# Side-chain recognition between a minibinder and a bacterial CRM domain

The target was a bacterial CRM domain-containing protein, and the binder was a helical miniprotein of 83 residues.

Target sequence: MLNSKQRAYLMSLGSEEAPVLQIGKGGVTPETVVSAEEVFNRRELFKGSILKTCPDLPEVAADKLAARTHAELVKVIGRKFILHRPFKDEPKIVLPK

Starting design: SEEERILEELIKIAEIIMIYFFLFDDDDEDDEEEKIRRARRLGGNMSPEEFRRNIPFFRRVQRLFRELLETGDLRLFLRFLAQ

The two are predicted to dock like this:
Amino acid sequence: MLNSKQRAYLMSLGSEEAPVLQIGKGGVTPETVVSAEEVFNRRELFKGSILKTCPDLPEVAADKLAARTHAELVKVIGRKFILHRPFKDEPKIVLPK
Amino acid sequence: SEEERILEELIKIAEIIMIYFFLFDDDDEDDEEEKIRRARRLGGNMSPEEFRRNIPFFRRVQRLFRELLETGDLRLFLRFLAQ
Repeated sequence: MLNSKQRAYLMSLGSEEAPVLQIGKGGVTPETVVSAEEVFNRRELFKGSILKTCPDLPEVAADKLAARTHAELVKVIGRKFILHRPFKDEPKIVLPK
Repeated sequence: SEEERILEELIKIAEIIMIYFFLFDDDDEDDEEEKIRRARRLGGNMSPEEFRRNIPFFRRVQRLFRELLETGDLRLFLRFLAQ
């Protein structure tokens, strides 16, 4: 579980990024999960967006995707969210203590 | 202590900047007036135009904030801001 310093660090890293994944009118679908897994193959942190066509509230959609990809939900503000999942072998993002 | 108070203040400033990047860094479909209200509730008094004009500066502040968190060295961060 992230403490407040670690959360701020991940927010700082992710907030400047352009969203690389969008959750649309189908909500969090198996295709959405596959897309997120493909991103996590290449990076430990990404920013996503929740389109107005999404049937779930942004907080709910972000939570679903985090749970289904075994990732940590860093933050949801408006219709943007940040997920974090460290690589098992060589984590690139070193969280502050 | 004074150092702890300064650190808390810097964290608040950094969090406000992060909120602006979340809400205003790109052109999305969200209602801009609602974004402004949300930013104000979270402590931001800067207009979207002021934010966008200063994005390079805010990116630099965010990098220094991350360095502060990584190293715990408040003096490097403060020397930069004093310039």

Binding was never measured; every structure and outcome described here was computed by prediction.

In the starting design, Met18, Phe21, Phe22 and Leu23 of the binder's first helix covered a surface running from the target's helical Ala8, Met11, Ser12 and Ser15 to its strand residues Ile77, Lys80 and Ile82. An acidic binder loop faced target Lys52, Arg79 and Lys80. The binder's third helix lay along the target from Lys5 to Glu16. Mutations below always refer to the binder.

## 1. p.Asp30Asn/p.Arg66Trp

The design carrying p.Asp30Asn/p.Arg66Trp was predicted to bind far more weakly than the start, which remained the running best. Binder Asp30 had formed a salt bridge with target Arg79. Binder Arg66, on the third helix, had lain against target Tyr9 and Leu13, hydrogen-bonded to Ser12 and paired with Glu16. Losing these charges may have been costly, but the mutant could not be placed reliably on the target, and neither mutation was tested alone.

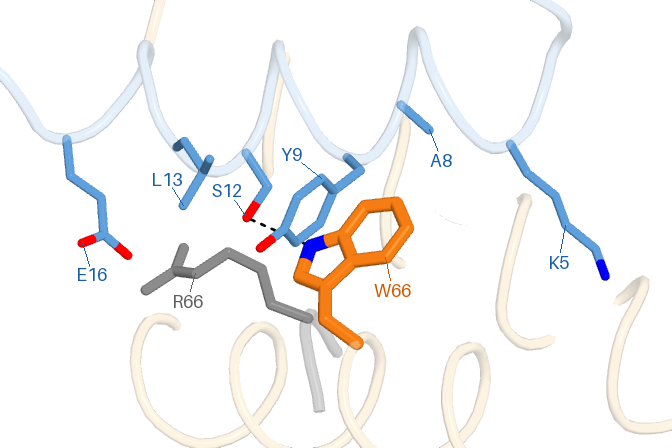
The p.Arg66Trp site, with the old side chain in gray, the new one in orange and target residues including Tyr9, Ser12 and Glu16 in blue. In every panel, a dashed line is a polar contact in that particular model; the text goes by what most predictions agree on, which may be fewer bonds.

## 2. p.Phe22Met

With p.Phe22Met, the design outperformed the start in silico by a wide margin and became the running best. Methionine kept the ring's contacts with target Ser15, Ile77, Lys80 and Ile82 and also reached Phe81. Elsewhere, binder Arg59 gained a hydrogen bond to the backbone of target Glu16. A slender, flexible side chain probably fitted between the target's helix and strands better than a rigid ring.

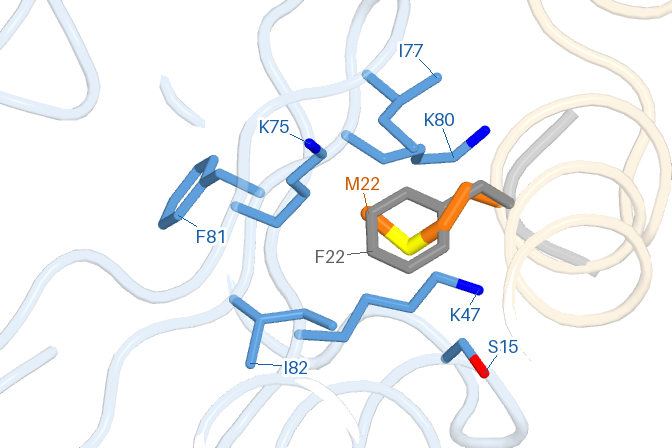
The p.Phe22Met site among target residues including Ser15, Ile77, Phe81 and Ile82.

## 3. p.Glu15Arg/p.Leu23Met

The first-helix pair p.Glu15Arg/p.Leu23Met was computed to be about neutral and was not kept. Binder Glu15 had only grazed target Ala8, and arginine found no lasting partner. Binder Met23 made less contact with target Ile77 than leucine had. The first helix loosened while the third gained contacts with target Ala8 and Ser12, shifts that may have offset each other.

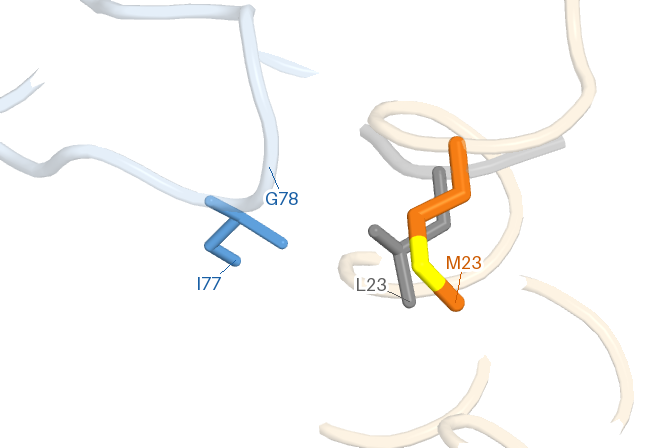
The p.Leu23Met site beside target Ile77 and Gly78.

## 4. p.Glu29Gln/p.Arg66Leu

Combining p.Glu29Gln/p.Arg66Leu was computed to be strongly unfavorable, and the running best stood. In the binder loop, Gln29 preserved the backbone hydrogen bond to target Lys52. Binder Leu66 still touched target Tyr9, Ser12 and Leu13, but lacked arginine's hydrogen bonds to Ser12 and salt bridge to Glu16. Those polar losses made position 66 the likelier cause.

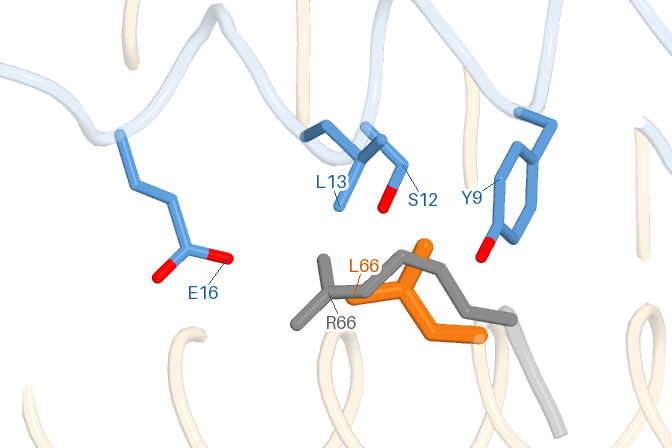
The p.Arg66Leu site with target Tyr9, Ser12, Leu13 and Glu16.

## 5. p.Glu29Ser

On its own, p.Glu29Ser left predicted binding about the same and was set aside. Serine lost the backbone hydrogen bond and most of the contact with target Lys52, while binder Phe65 gained contact with target Ser12. The link to Lys52 therefore appeared dispensable.

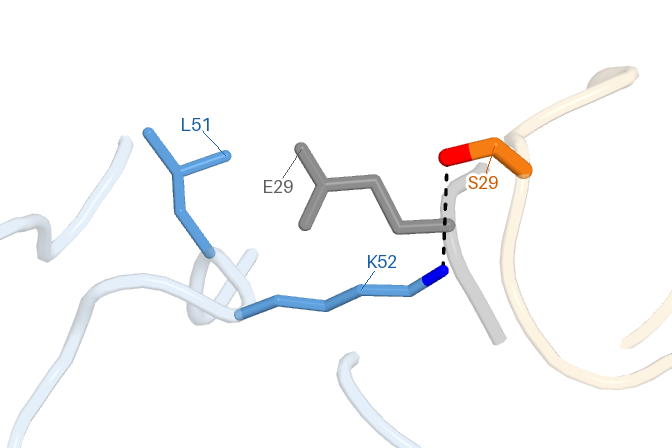
The p.Glu29Ser site near target Leu51 and Lys52.

## 6. p.Gln62Leu/p.Phe80Lys

The p.Gln62Leu/p.Phe80Lys design was predicted to bind more tightly, and both mutations joined Met22 in the running best. On the binder's third helix, Leu62 gave up glutamine's hydrogen bond to target Ser12 but stayed against Glu16. Binder Met18 exchanged contact with target Ala8 for Ser15. Binder position 80, on the fourth helix, had no persistent target contact before or after. Leucine favors helices and is easier to bury than an amide, which may have helped, but the two contributions could not be separated.

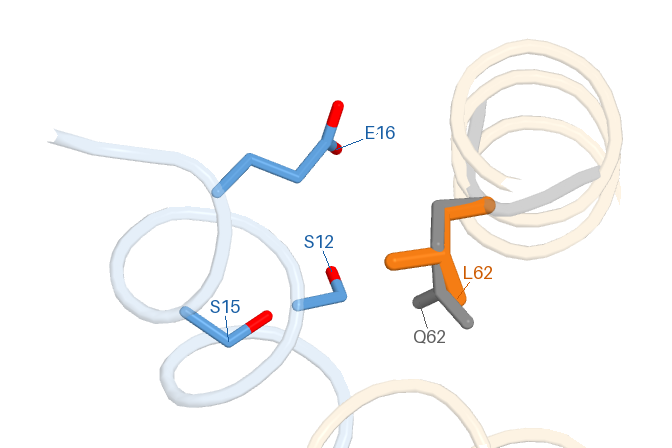
The p.Gln62Leu site with target Ser12, Ser15 and Glu16.

## 7. p.Glu29Asp

Shortening a loop side chain through p.Glu29Asp made no appreciable difference in silico, so glutamate stayed. Aspartate kept the hydrogen bonds with target Lys52 and lost contact with Leu51. Bonding that relies on the backbone would be expected to tolerate such a change.

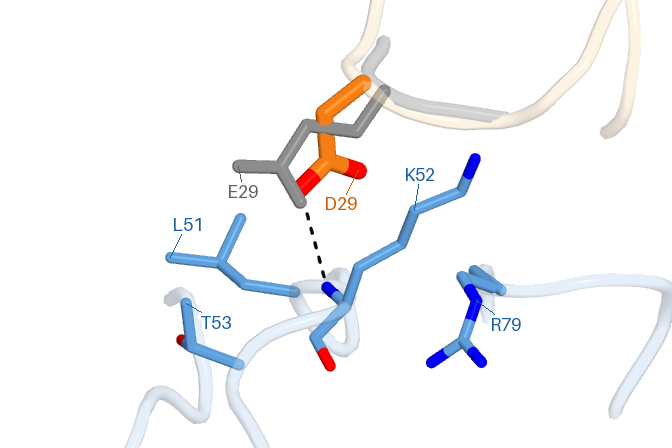
The p.Glu29Asp site with target Leu51, Lys52, Thr53 and Arg79.

## 8. p.Asp25Arg/p.Asp30Asn

The loop mutations p.Asp25Arg/p.Asp30Asn roughly matched the running best in silico and were not carried forward. Binder Asp25 had merely brushed target Glu16, whereas arginine hydrogen-bonded to its backbone and reached Glu17 and Ala18. Binder Asn30 stayed against target Arg79. However, binder Asp26 lost its salt bridge to target Lys80, possibly cancelling any benefit of the new contacts.

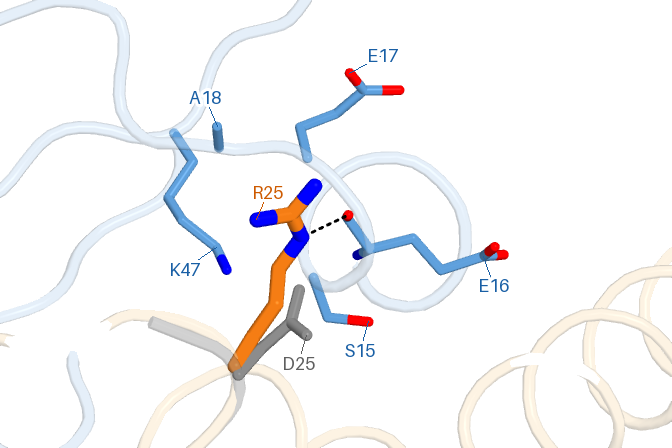
The p.Asp25Arg site beside target residues including Glu16, Glu17 and Ala18.

## 9. p.Met22Trp/p.Phe65Trp

The design with p.Met22Trp/p.Phe65Trp underperformed severely in silico and was dropped. Binder Trp22 lost target Ser15 but reached Met11, Lys75 and Val76 and hydrogen-bonded to the Ile77 backbone. On the third helix, binder Trp65 added target Tyr9 and Ser12 to the existing Ala8 contact. Meanwhile, binder Ile19 left target Ile77, and hydrogen bonds from binder Glu29 and Arg59 to target Lys52 and Glu16, respectively, disappeared. One or both bulky rings may have gained local contacts at the expense of the overall fit.

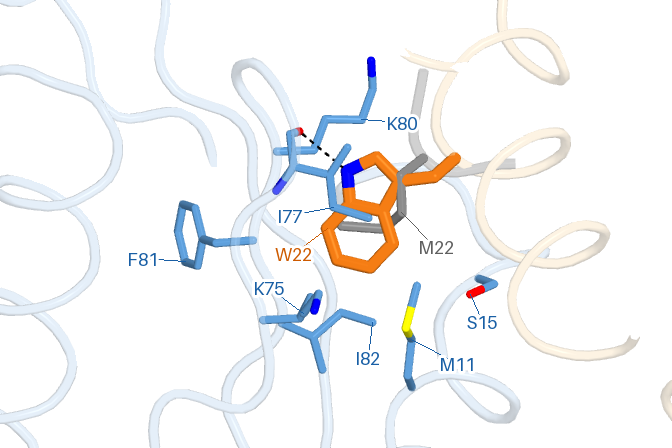
The p.Met22Trp site among target residues including Met11, Lys75, Ile77 and Ile82.

## 10. p.Asp25Gly/p.Arg38Glu

Together, p.Asp25Gly/p.Arg38Glu were computed to be favorable and entered the running best. Both positions actually lost contact: binder Gly25 no longer brushed target Glu16, and Glu38, on the binder's second helix, only skimmed target Gly78, where arginine had rested. Binder Asp26, however, settled against target Lys80 and gained a salt bridge to Lys47, although binder Lys35 also came near the like charge of Lys80. Glycine may have let the loop adjust, and glutamate may have suited this basic region, but neither effect was isolated.

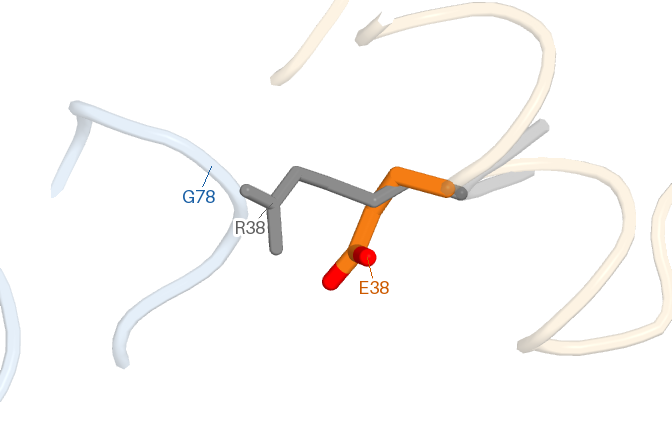
The p.Arg38Glu site next to target Gly78.

## 11. p.Ile11Met/p.Phe21Tyr

Predicted binding was essentially unchanged by p.Ile11Met/p.Phe21Tyr, and neither was retained. On the binder's first helix, Met11 made firmer contact with target Ala8 than isoleucine had, while Tyr21 covered target Ser15 and Glu16 just as phenylalanine did. The added hydroxyl found no hydrogen-bond partner on the target, and binder Arg59 lost its close packing against Glu16.

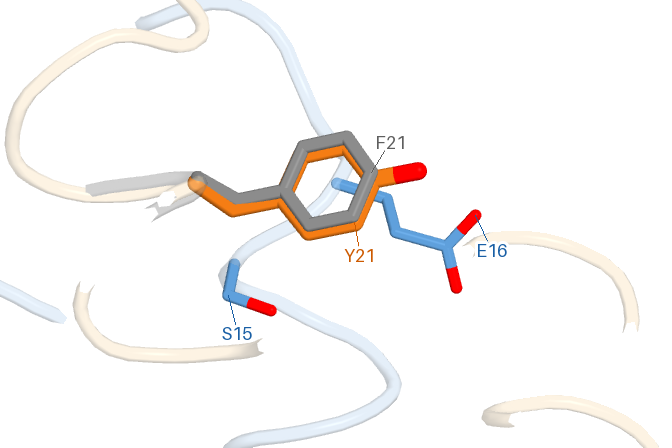
The p.Phe21Tyr site with target Ser15 and Glu16.

## 12. p.Arg59His

The single mutation p.Arg59His was computed to be roughly neutral, leaving arginine in place. On the third helix, histidine replaced the salt bridge to target Glu16 with a hydrogen bond and remained against that residue. A polar partner seemed sufficient here.

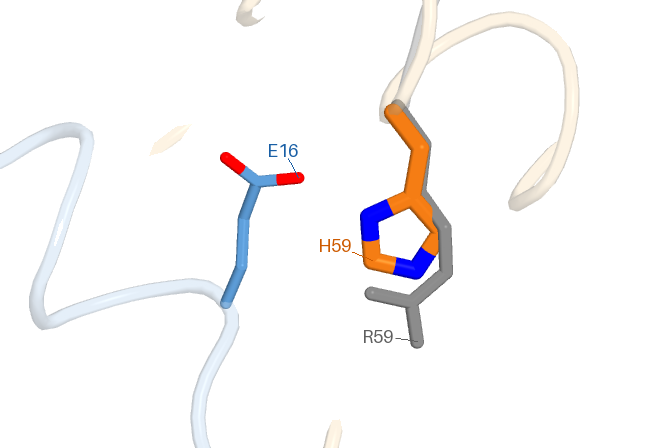
The p.Arg59His site facing target Glu16.

## 13. p.Glu15Leu/p.Arg66Leu

With p.Glu15Leu/p.Arg66Leu, the binder was predicted to bind much more weakly, and the pair was discarded. Binder Glu15 had only fringe contacts with target Ala8 and Met11, whereas Arg66 had engaged target Tyr9, Ser12, Leu13 and Glu16. No dependable arrangement emerged for the mutant complex. As in designs 1 and 4, a large setback accompanied the replacement of Arg66. The companion mutation differed each time, which implicated the arginine without proving its role.

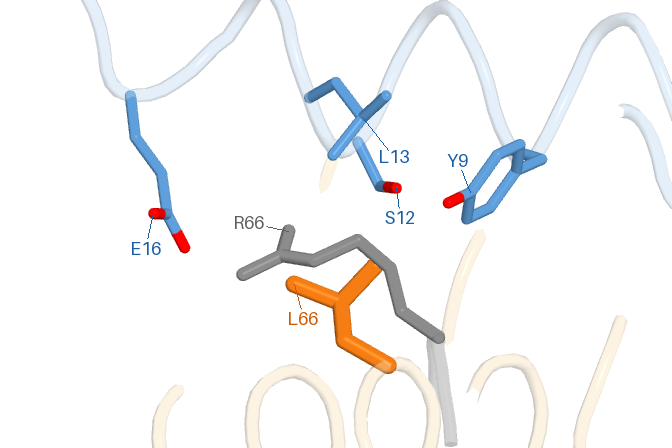
The p.Arg66Leu site alongside target Tyr9, Ser12, Leu13 and Glu16.

## 14. p.Pro56Glu/p.Arg75Glu

The p.Pro56Glu/p.Arg75Glu design performed on a par with the running best in silico and was not adopted. These positions, on the binder's third and fourth helices, made no sustained target contact in either form. Target Lys80 switched its salt bridge from binder Asp26 to Asp30, suggesting that the loop's acids could stand in for one another.

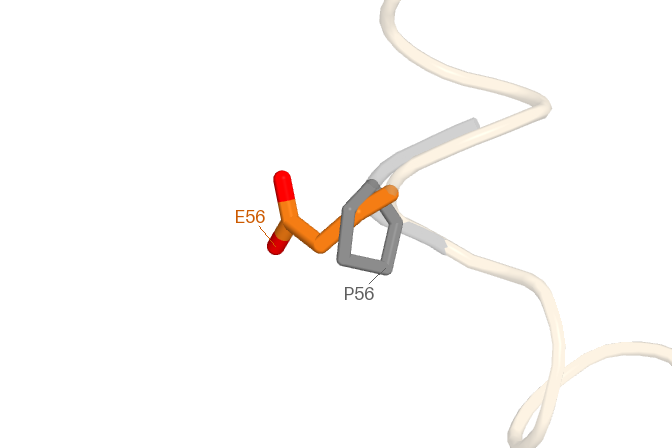
The p.Pro56Glu site, with no target residue near enough to be drawn.

## 15. p.Met22Phe/p.Leu23Met

The design bearing p.Met22Phe/p.Leu23Met underperformed in silico, so the running best was unchanged. The restored binder Phe22 lost target Phe81 and touched Lys47, while binder Met23 kept target Ile77 and added Gly78. Binder Asp26 lost its salt bridge to target Lys47 and its packing against Pro19 and Lys80. Since Met23 had been tolerated in design 3 and design 2 had isolated the advantage of Met22, the ring was the more probable cause.

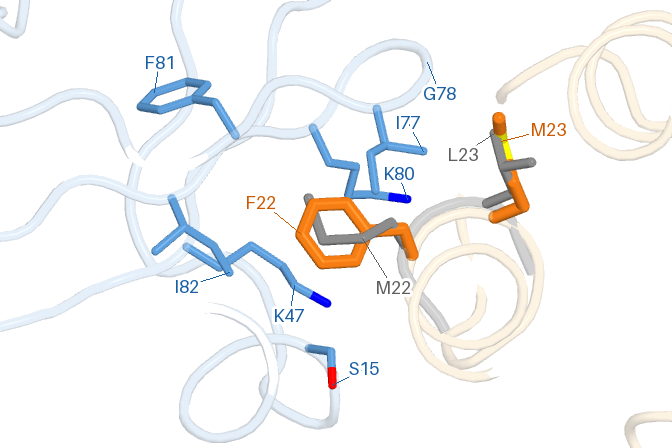
The p.Met22Phe/p.Leu23Met sites with target residues including Lys47, Ile77, Gly78 and Phe81.

## 16. p.Leu69Ile/p.Glu70Ile

Introducing p.Leu69Ile/p.Glu70Ile on the third helix had little computed effect, and the pair was left out. Binder Ile69 kept leucine's contacts with target Lys5, Tyr9 and Pro96. Binder Ile70 lost glutamate's hydrogen bond to target Tyr9 but still lay against it, so that bond appeared unnecessary.

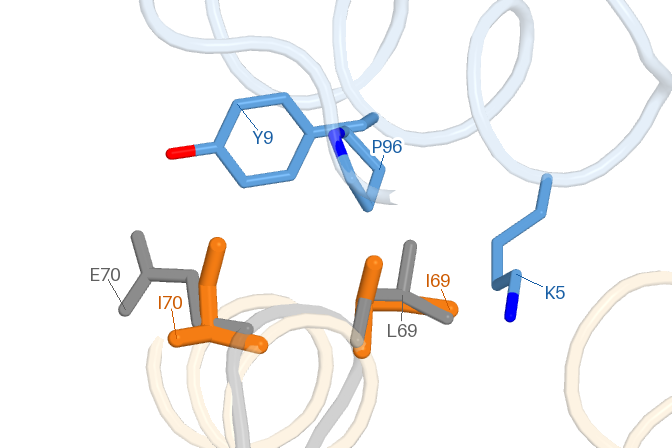
The p.Leu69Ile/p.Glu70Ile sites with target Lys5, Tyr9 and Pro96.

## 17. p.Glu29Asp

Repeated in the loop that now held Gly25, p.Glu29Asp was again about neutral in silico and was not kept. The backbone hydrogen bond to target Lys52 persisted. Binder Asp30 gained a salt bridge to target Lys80, perhaps of little value because that lysine already had acidic partners.

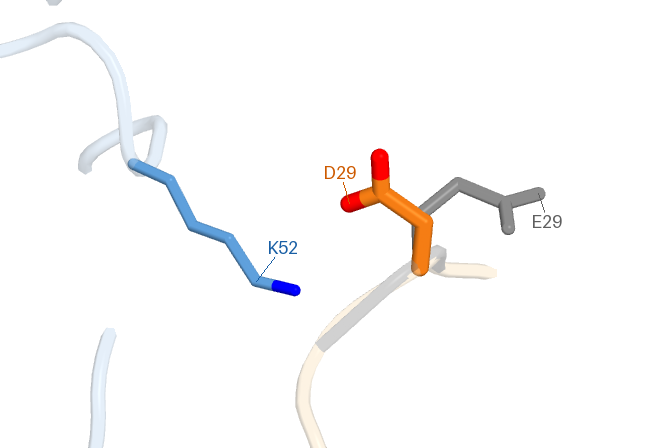
The p.Glu29Asp site beside target Lys52.

## The overall best and what the predictions favored

The overall best was design 10, which carried p.Phe22Met/p.Asp25Gly/p.Arg38Glu/p.Gln62Leu/p.Phe80Lys. It was predicted to bind far more tightly than the start, and its interface was modelled with confidence.

Final sequence: SEEERILEELIKIAEIIMIYFMLFGDDDEDDEEEKIREARRLGGNMSPEEFRRNIPFFRRVLRLFRELLETGDLRLFLRKLAQ

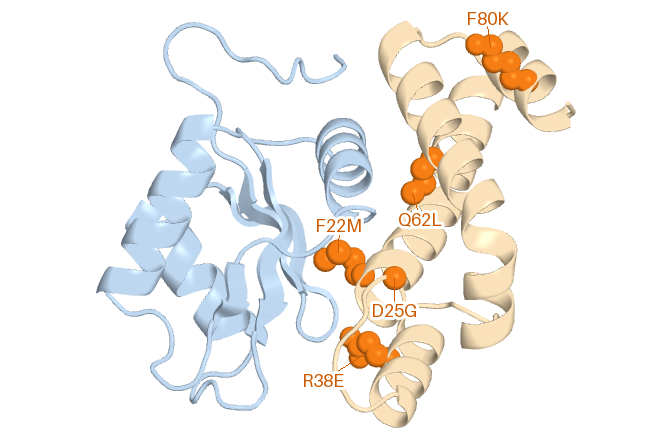
The whole final complex, with the target in pale blue, the binder in pale orange and side chains that differ from the start as orange spheres.

The predictions favored a hydrophobic face on the binder's first helix, with flexible Met22 reaching between target Ser15, Ile77, Phe81 and Ile82, flanked by binder Met18, Ile19, Leu23 and an aromatic residue at 21. On the third helix they appeared to favor Arg66, which combined packing with polar bonds to target Ser12 and Glu16. That helix accepted arginine or histidine at 59 and leucine or isoleucine at 69. An acidic loop, including binder Asp26 and Asp28, complemented target Lys47 and Lys80, while binder position 29 was permissive. The binder's Leu62 with Lys80, and Gly25 with Glu38, were supported only as pairs.

The changes to avoid, according to the predictions, were an aromatic ring at binder position 22, particularly tryptophan together with another at 65, and a hydrophobic replacement for Arg66.